# Nanobody designs against S-adenosylmethionine decarboxylase proenzyme

The target was S-adenosylmethionine decarboxylase proenzyme from Bacillales.

Target sequence: MDTMGRHVISELWGCDFDKLNDMEFIEKTFVDAALKSGAEIREVAFHKFAPQGVSGVVIISESHLTIHSFPEHGYASIDVYTCGHLDPTIAADYIAEALGAQTRETIELPRGMGPIEIKQAKAL

Starting nanobody, numbered sequentially rather than by an antibody scheme: QLQLVESGGGLVQAGGSLRLSCTASGSVRRQGWFRQGPGKEREFVAYIFVSDGIIMYADSVKGRFTISRDNAKNTLYLQMNSLKSEDTAVYYCAAGSLDPPGTNVWGKGTRVTVSS

Folding the sequences together gives this model.
Amino acid sequence: MDTMGRHVISELWGCDFDKLNDMEFIEKTFVDAALKSGAEIREVAFHKFAPQGVSGVVIISESHLTIHSFPEHGYASIDVYTCGHLDPTIAADYIAEALGAQTRETIELPRGMGPIEIKQAKAL
Amino acid sequence: QLQLVESGGGLVQAGGSLRLSCTASGSVRRQGWFRQGPGKEREFVAYIFVSDGIIMYADSVKGRFTISRDNAKNTLYLQMNSLKSEDTAVYYCAAGSLDPPGTNVWGKGTRVTVSS
């Protein structure tokens, strides 16, 4: 039985300050990641904070991709939640490489399976 | 408040072409097109970023549609070639303004109907 959704959560460390602080670059990266995953994009919203940092979302037919960046720490929190037969690791991997992540920690949560258990995702 | 005015929709036979326009009333950081077909949800078609001219297309329109922008006129164009019945939709211009950052501002839409 397939899950109702696959939810990948990644901690991206060692990213370039300039990339993490560039709202247009991040938006382009997330839109491209969604397209490379075969997703249909419904909505896009990104916001740049003062003095730094970006938060944003791409809503797709089969859920969403999100980010909040902390350029001063070289860190970004991302999640990729997909439904159906889409593979959320395609977008998650693309984003991590585009942002220049030196290391990452990733978990995957199967969604809609009853009680939630947190399992360590396979190393990426 | 940023306003977007679309034009250029109409009825066209399959295989034909149409060109849509969208004029923005103020500064935008990106501009693009979404569409909503009968009985379907709105979907992304194409974006262009004003600062560097980078363009992104949905897979369903690559090779058939071309997006471009006249910066002096603050006007976005969508050239639609090799039209298919599946392209029948209301086409909405969307833009990211500087005032409400990161949020799409939407036009009222222009209807495109592709007949067999």

All structures and outcomes described here were computed, and none was confirmed by experiment.

## The CDR3 loop

The first design carried P101L, replacing a proline in the binder's CDR3 that only grazed the target's Phe46. Predicted affinity was lower, so the starting nanobody remained the current lead. The variant could not be placed reliably on the target, leaving no contacts to interpret. Proline restricts the backbone, and it may have held the loop in a shape that leucine did not maintain.

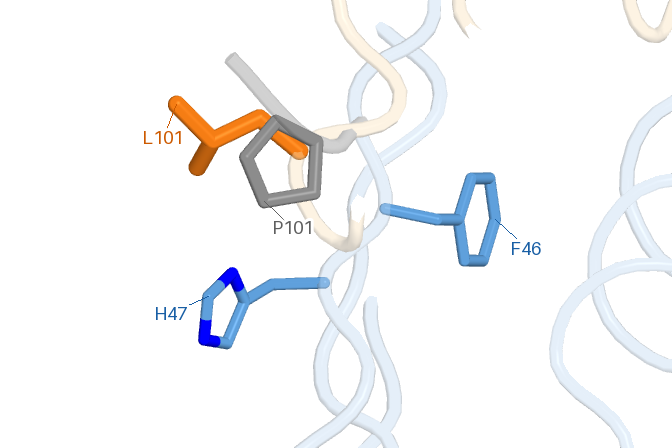
P101L is shown with the target's Phe46 and His47, with the old side chain in gray, the new one in orange and target residues in blue. Dashes in these pictures mark polar contacts in a single prediction; some don't hold up in repeat predictions, and the text doesn't count them.

G96D put an aspartate near the start of CDR3, where the binder's glycine had no stable contact with the target. This design had higher predicted affinity and became the current lead. Asp96 made no stable contact either, but the binder's Arg29 gained a salt bridge to the target's Glu24, while the binder's Arg42 lost one to the target's Glu43. The benefit was probably indirect, perhaps because replacing a flexible glycine changed how the loops settled.

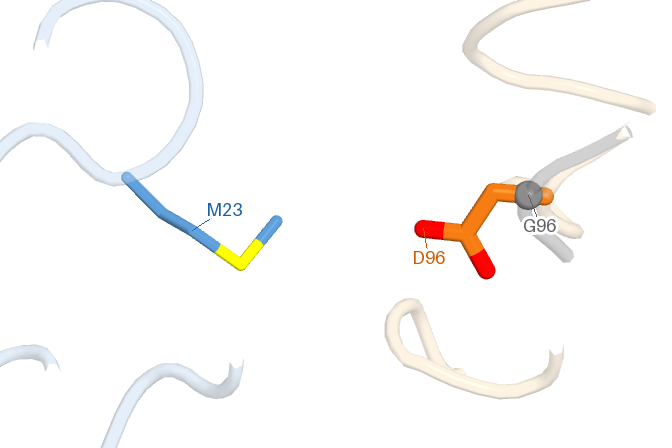
G96D is shown with the target's Met23.

At the same position, D96L exchanged that aspartate, which had no consistent partner on the target, for a hydrophobic side chain of similar size. Predicted affinity came out far lower, and Asp96 was kept. No dependable binding arrangement emerged for the leucine variant. Taken together, the two swaps suggested that simply filling the space was not enough, and that aspartate's charge or polarity mattered.

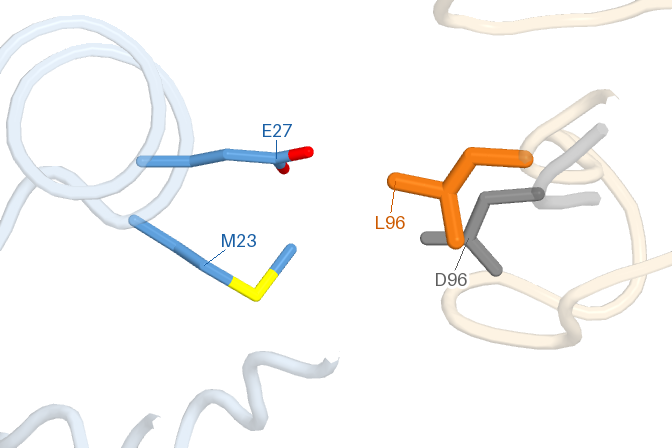
D96L appears beside the target's Met23 and Glu27.

## CDR2 and the target's Lys28

The binder's Ile54, in CDR2, rested against Lys28 on a target helix, and I54T made it smaller and more polar. The swap gave higher predicted affinity, so it joined G96D in the current lead. Thr54 still lay against the same lysine, and the contacts alone did not explain the gain. Threonine keeps isoleucine's branching near the backbone, and its hydroxyl may have been better suited to these charged surroundings.

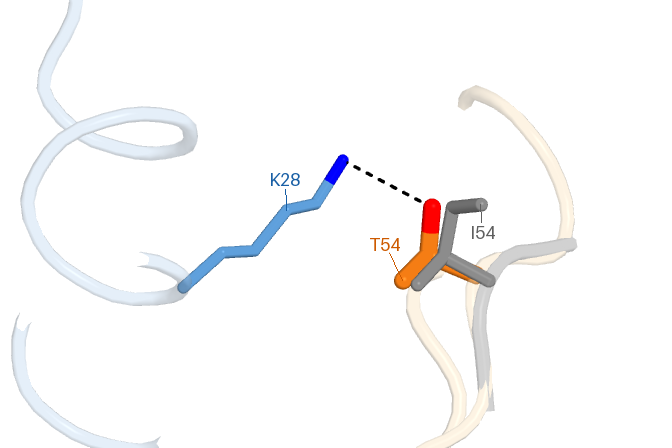
I54T is drawn next to the target's Lys28.

D52N removed the charge from the binder's Asp52, a CDR2 residue that formed a salt bridge with the target's Lys28. The result was a far lower predicted affinity, and the swap was dropped. The modelled complex was too uncertain for its contacts to be read. Because asparagine is nearly the same shape as aspartate, loss of the charge pair was the likeliest cause.

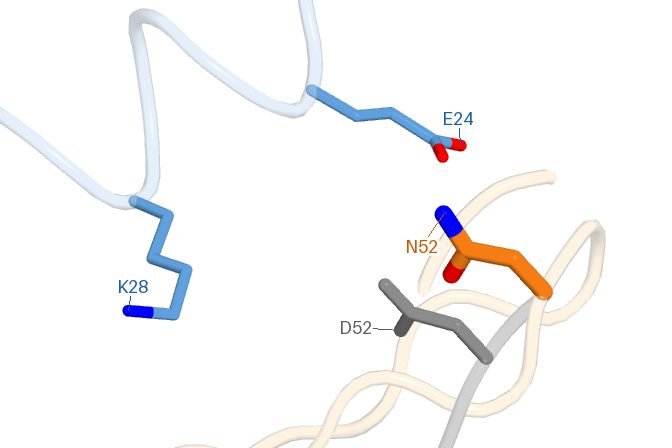
D52N is shown with the target's Glu24 and Lys28.

## The middle of CDR3

P100A replaced the first of two adjacent prolines in the binder's CDR3, one that made no lasting contact with the target. Predicted affinity was higher, and the current lead became I54T/G96D/P100A. Ala100 did not engage the target itself. However, the binder's Gly102 gained a backbone-to-backbone hydrogen bond with Phe46 on a target strand, and the binder's Tyr47 came away from the target's Val44. Removing the proline ring plausibly freed the loop to line up with that strand.

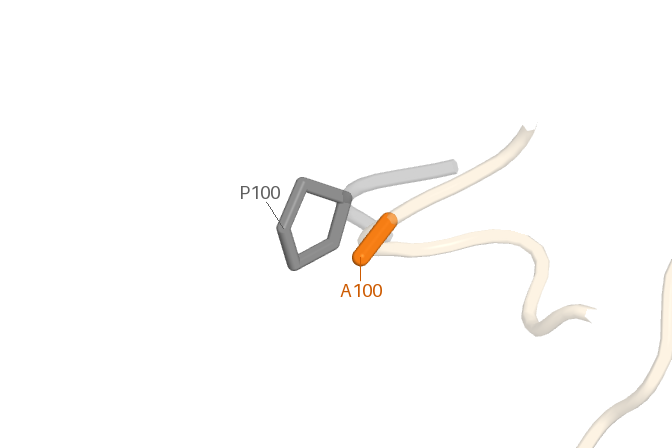
P100A is shown with no target residue near enough to be drawn.

## CDR1 and the target's Met23, Glu24 and Glu27

In CDR1, R30I substituted a branched hydrophobic residue for the binder's Arg30, which lay against the target's Glu27 and formed a salt bridge with it. The design had lower predicted affinity than the current lead and was set aside. Ile30 only brushed the glutamate. The binder's Arg29 also lost its packing against the target's Met23, while the binder's Thr103 picked up a contact with the target's Ala45. That addition apparently did not make up for the lost salt bridge and packing.

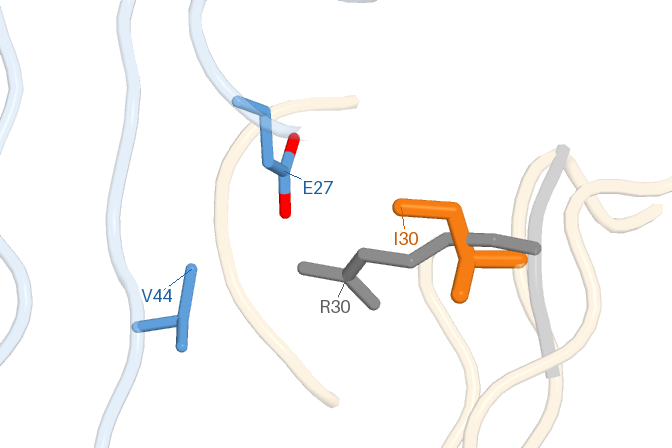
R30I appears with the target's Glu27 and Val44.

The binder's neighboring Arg29 leaned on the target's Met23 and formed salt bridges with its Glu24 and Glu27. R29Y put a neutral aromatic ring in its place. Predicted affinity was much lower, and the arginine stayed. The variant had no trustworthy placement on the target, but a reasonable inference was that tyrosine's hydroxyl could not stand in for a positive charge shared between two glutamates.

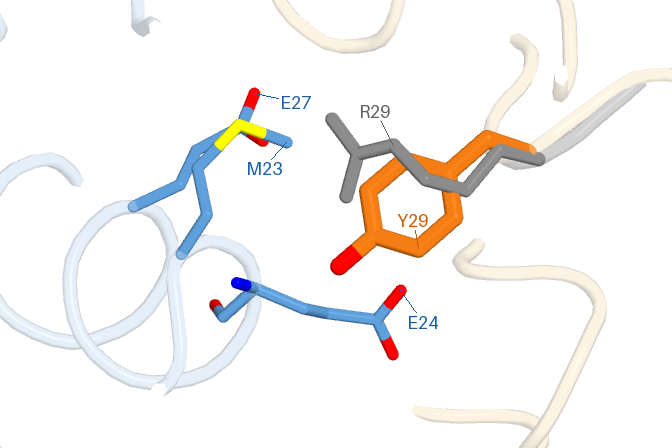
R29Y is laid onto the earlier design's pose, with the target's Met23, Glu24 and Glu27.

R29W brought a larger ring to the same position, again replacing the arginine that spanned those three target residues. This design also had far lower predicted affinity than the current lead. Trp29 packed against all three but formed no salt bridges. Elsewhere, the binder's Tyr47 and Met56 gained contacts with the target's Val31 and Asp32, respectively, and the binder's Phe49 lost its contact with the target's Glu27. Covering the acidic patch seemed a poor substitute for balancing its charge.

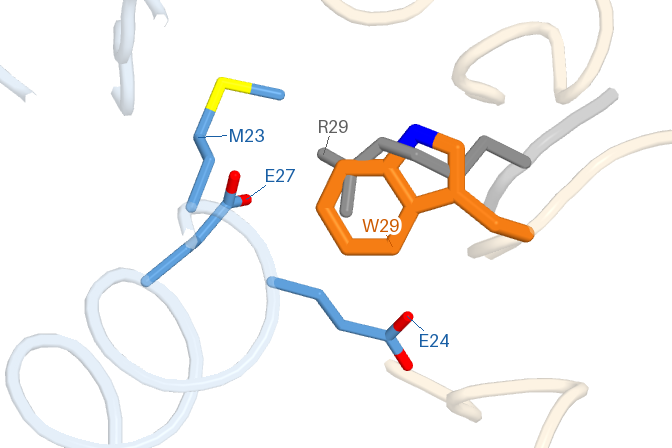
R29W is shown with the target's Met23, Glu24 and Glu27.

With R29H, the doubly salt-bridged arginine gave way to a smaller, polar ring. Predicted affinity was lower, though the drop was less severe than with tyrosine or tryptophan, and the current lead was unchanged. His29 packed against the target's Glu24 and hydrogen-bonded to it, but no longer engaged the target's Met23 or Glu27. Being shorter and mostly neutral, histidine probably preserved only part of arginine's role.

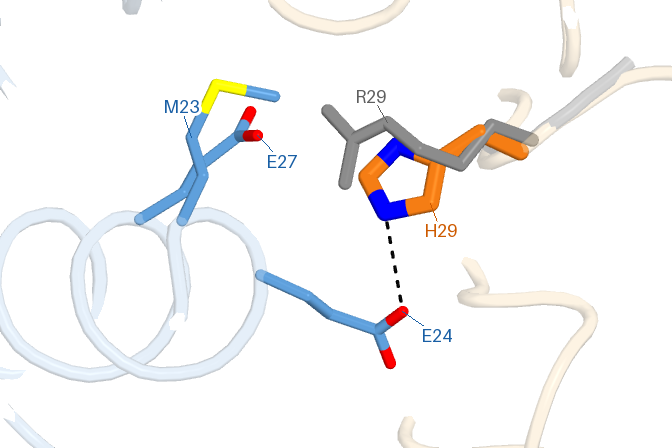
R29H is drawn beside the target's Met23, Glu24 and Glu27.

R29S cut the same arginine, with its reach to the methionine and both glutamates, back to a short hydroxyl side chain. Far lower predicted affinity ruled this swap out. Ser29 made only glancing contact with the target's Glu24. In CDR3, the binder's Pro101 lost its packing against the target's Met23, and Gly102 lost its backbone bond to the target's Phe46. The binder's Asp96, close to the like-charged target Glu27 in the current lead, no longer sat near it. These changes suggested that Arg29 helped position CDR3 as well as pairing with the helix.

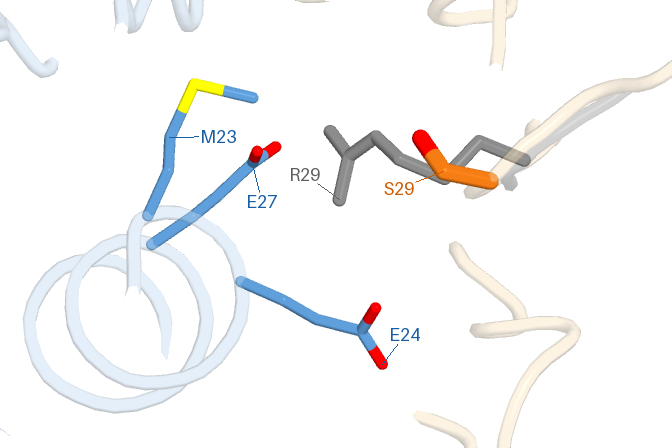
R29S appears with the target's Met23, Glu24 and Glu27.

## In and around CDR2 and CDR1

I55T placed a threonine at the end of CDR2, where the binder's Ile55 had no regular contact with the target. Predicted affinity was essentially unchanged, and the current lead kept its isoleucine. Thr55 found no partner either, consistent with a side chain that contributed little to the interface.

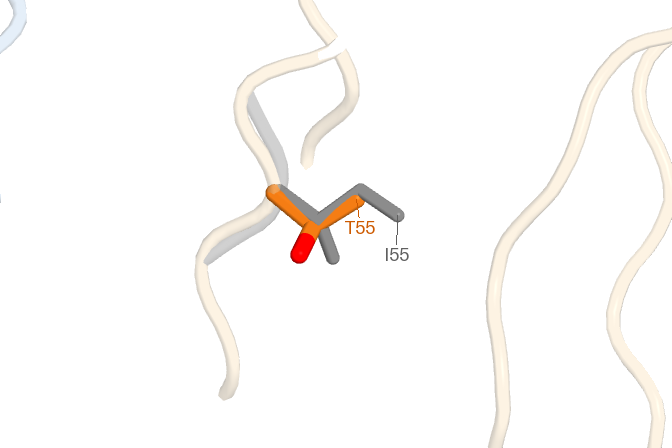
I55T is shown without target residues, as none lay close enough to draw.

The binder's Phe49, in CDR2, lay across Glu24, Glu27 and Lys28 of the target helix, and F49R traded its ring for a flexible, positively charged chain. The design's predicted affinity was far lower, so the phenylalanine was retained. No reliable complex was obtained. Despite the two nearby glutamates, this position probably needed a flat nonpolar surface against the carbon portions of the target's side chains. An arginine may also have been repelled by the target's Lys28.

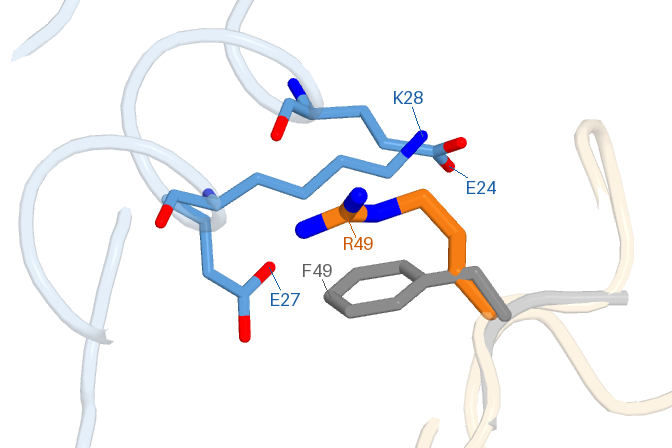
F49R is overlaid on the earlier design's pose, with the target's Glu24, Glu27 and Lys28.

Back in CDR1, R30H replaced the arginine that packed and formed a salt bridge against the target's Glu27. Predicted affinity ended up much lower, and Arg30 stayed in place. His30 made a hydrogen bond to the glutamate, and the binder's Thr103 again gained a contact with the target's Ala45. Both swaps at this position pointed to a need for the salt bridge, although the contacts did not explain why histidine fared worse than isoleucine.

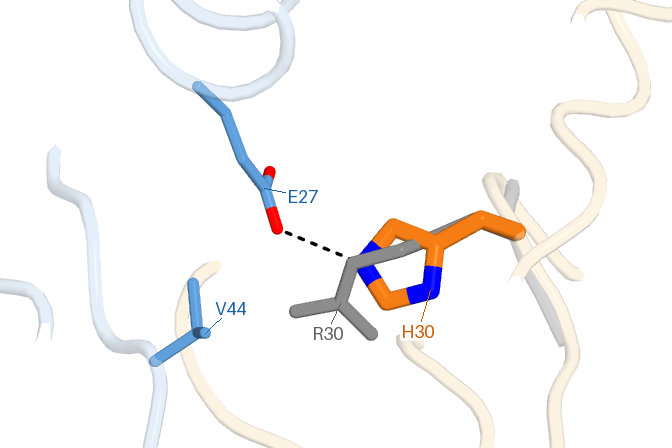
R30H is drawn with the target's Glu27 and Val44.

Just past CDR2, M56Y put an aromatic ring in place of the binder's Met56, which rested on the target's Lys28 and Val31. Predicted affinity stayed about level, and the swap was not carried forward. Tyr56 kept both contacts and extended along the target helix to Asp32 and Leu35, while the binder's Arg29 lost its packing against the target's Met23. The gain and the loss may have offset each other, or the added contacts may have been worth little.

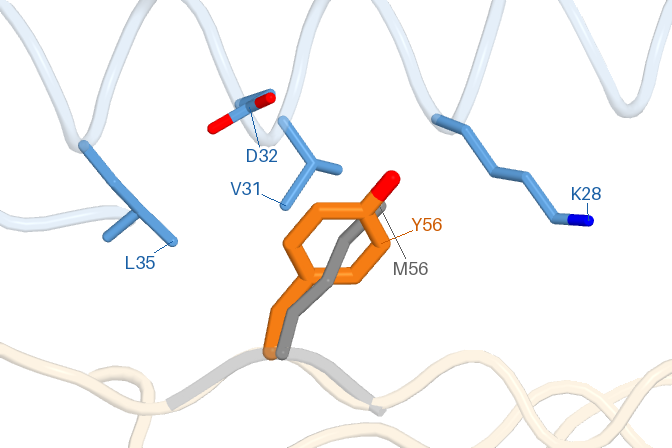
M56Y is shown with the target's Lys28, Val31, Asp32 and Leu35.

## CDR3 and the target strand

N104G removed the side chain of the binder's Asn104, a CDR3 residue in light contact with Glu43 and Val44 on the target strand. This left predicted affinity lower, and the asparagine was kept. Gly104 had no stable contact, and the backbone bond between the binder's Gly102 and the target's Phe46 disappeared. The binder's Tyr47 returned to the target's Val44, and the binder's Asp96 was no longer near the target's Glu27. Glycine may have loosened the loop enough to undo the arrangement that came with P100A.

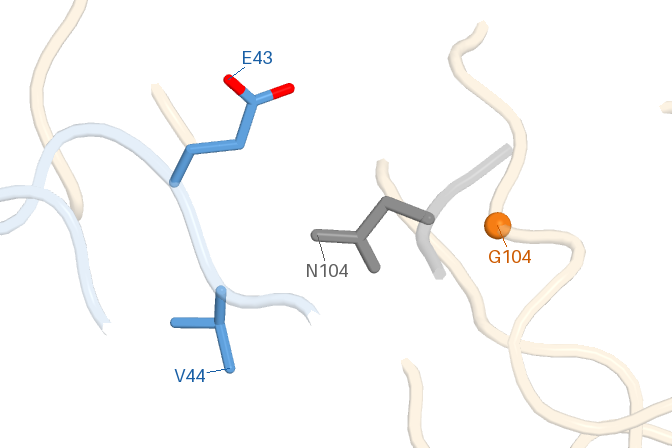
N104G appears beside the target's Glu43 and Val44.

## The whole interface

The best design was I54T/G96D/P100A. Its predicted affinity was far higher than that of the starting nanobody, and its interface was modelled with confidence.

Final sequence: QLQLVESGGGLVQAGGSLRLSCTASGSVRRQGWFRQGPGKEREFVAYIFVSDGTIMYADSVKGRFTISRDNAKNTLYLQMNSLKSEDTAVYYCAADSLDAPGTNVWGKGTRVTVSS

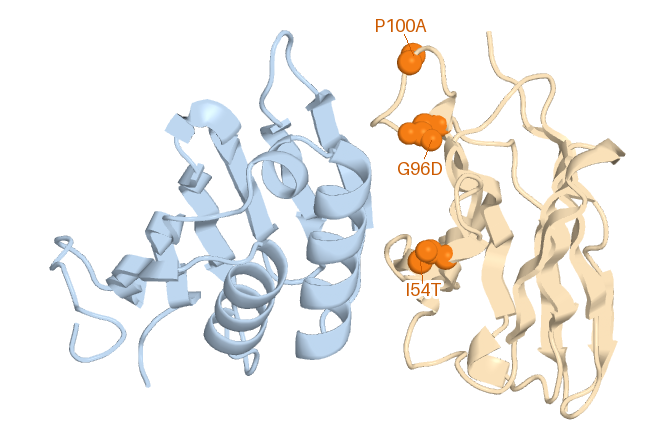
The final complex is shown with the target in pale blue, the binder in pale orange and the side chains of I54T/G96D/P100A as orange spheres.

The predictions favored a binder that matched the charges along the target helix. That meant long, positive side chains at binder positions 29 and 30, facing the target's Glu24 and Glu27, and a negative one at position 52, facing its Lys28. The binder's Phe49 supplied aromatic packing across the same stretch. Threonine was preferred to isoleucine at binder position 54, while position 56 accepted methionine or tyrosine. In the framework, the binder's Phe44 packed against the target's Leu35 and Ile41 and made a backbone bond to the latter, although its importance was never tested.

In CDR3, the predictions favored Asp96, Ala100, Pro101 and Asn104, probably for their effect on loop shape, including the backbone bond from the binder's Gly102 to the target's Phe46. They argued against leucine at binder position 96 or 101, glycine at 104, arginine at 49, and every tested swap that removed the charge at 29, 30 or 52. Extra packing did not raise predicted affinity by itself, and it did not compensate for lost salt bridges.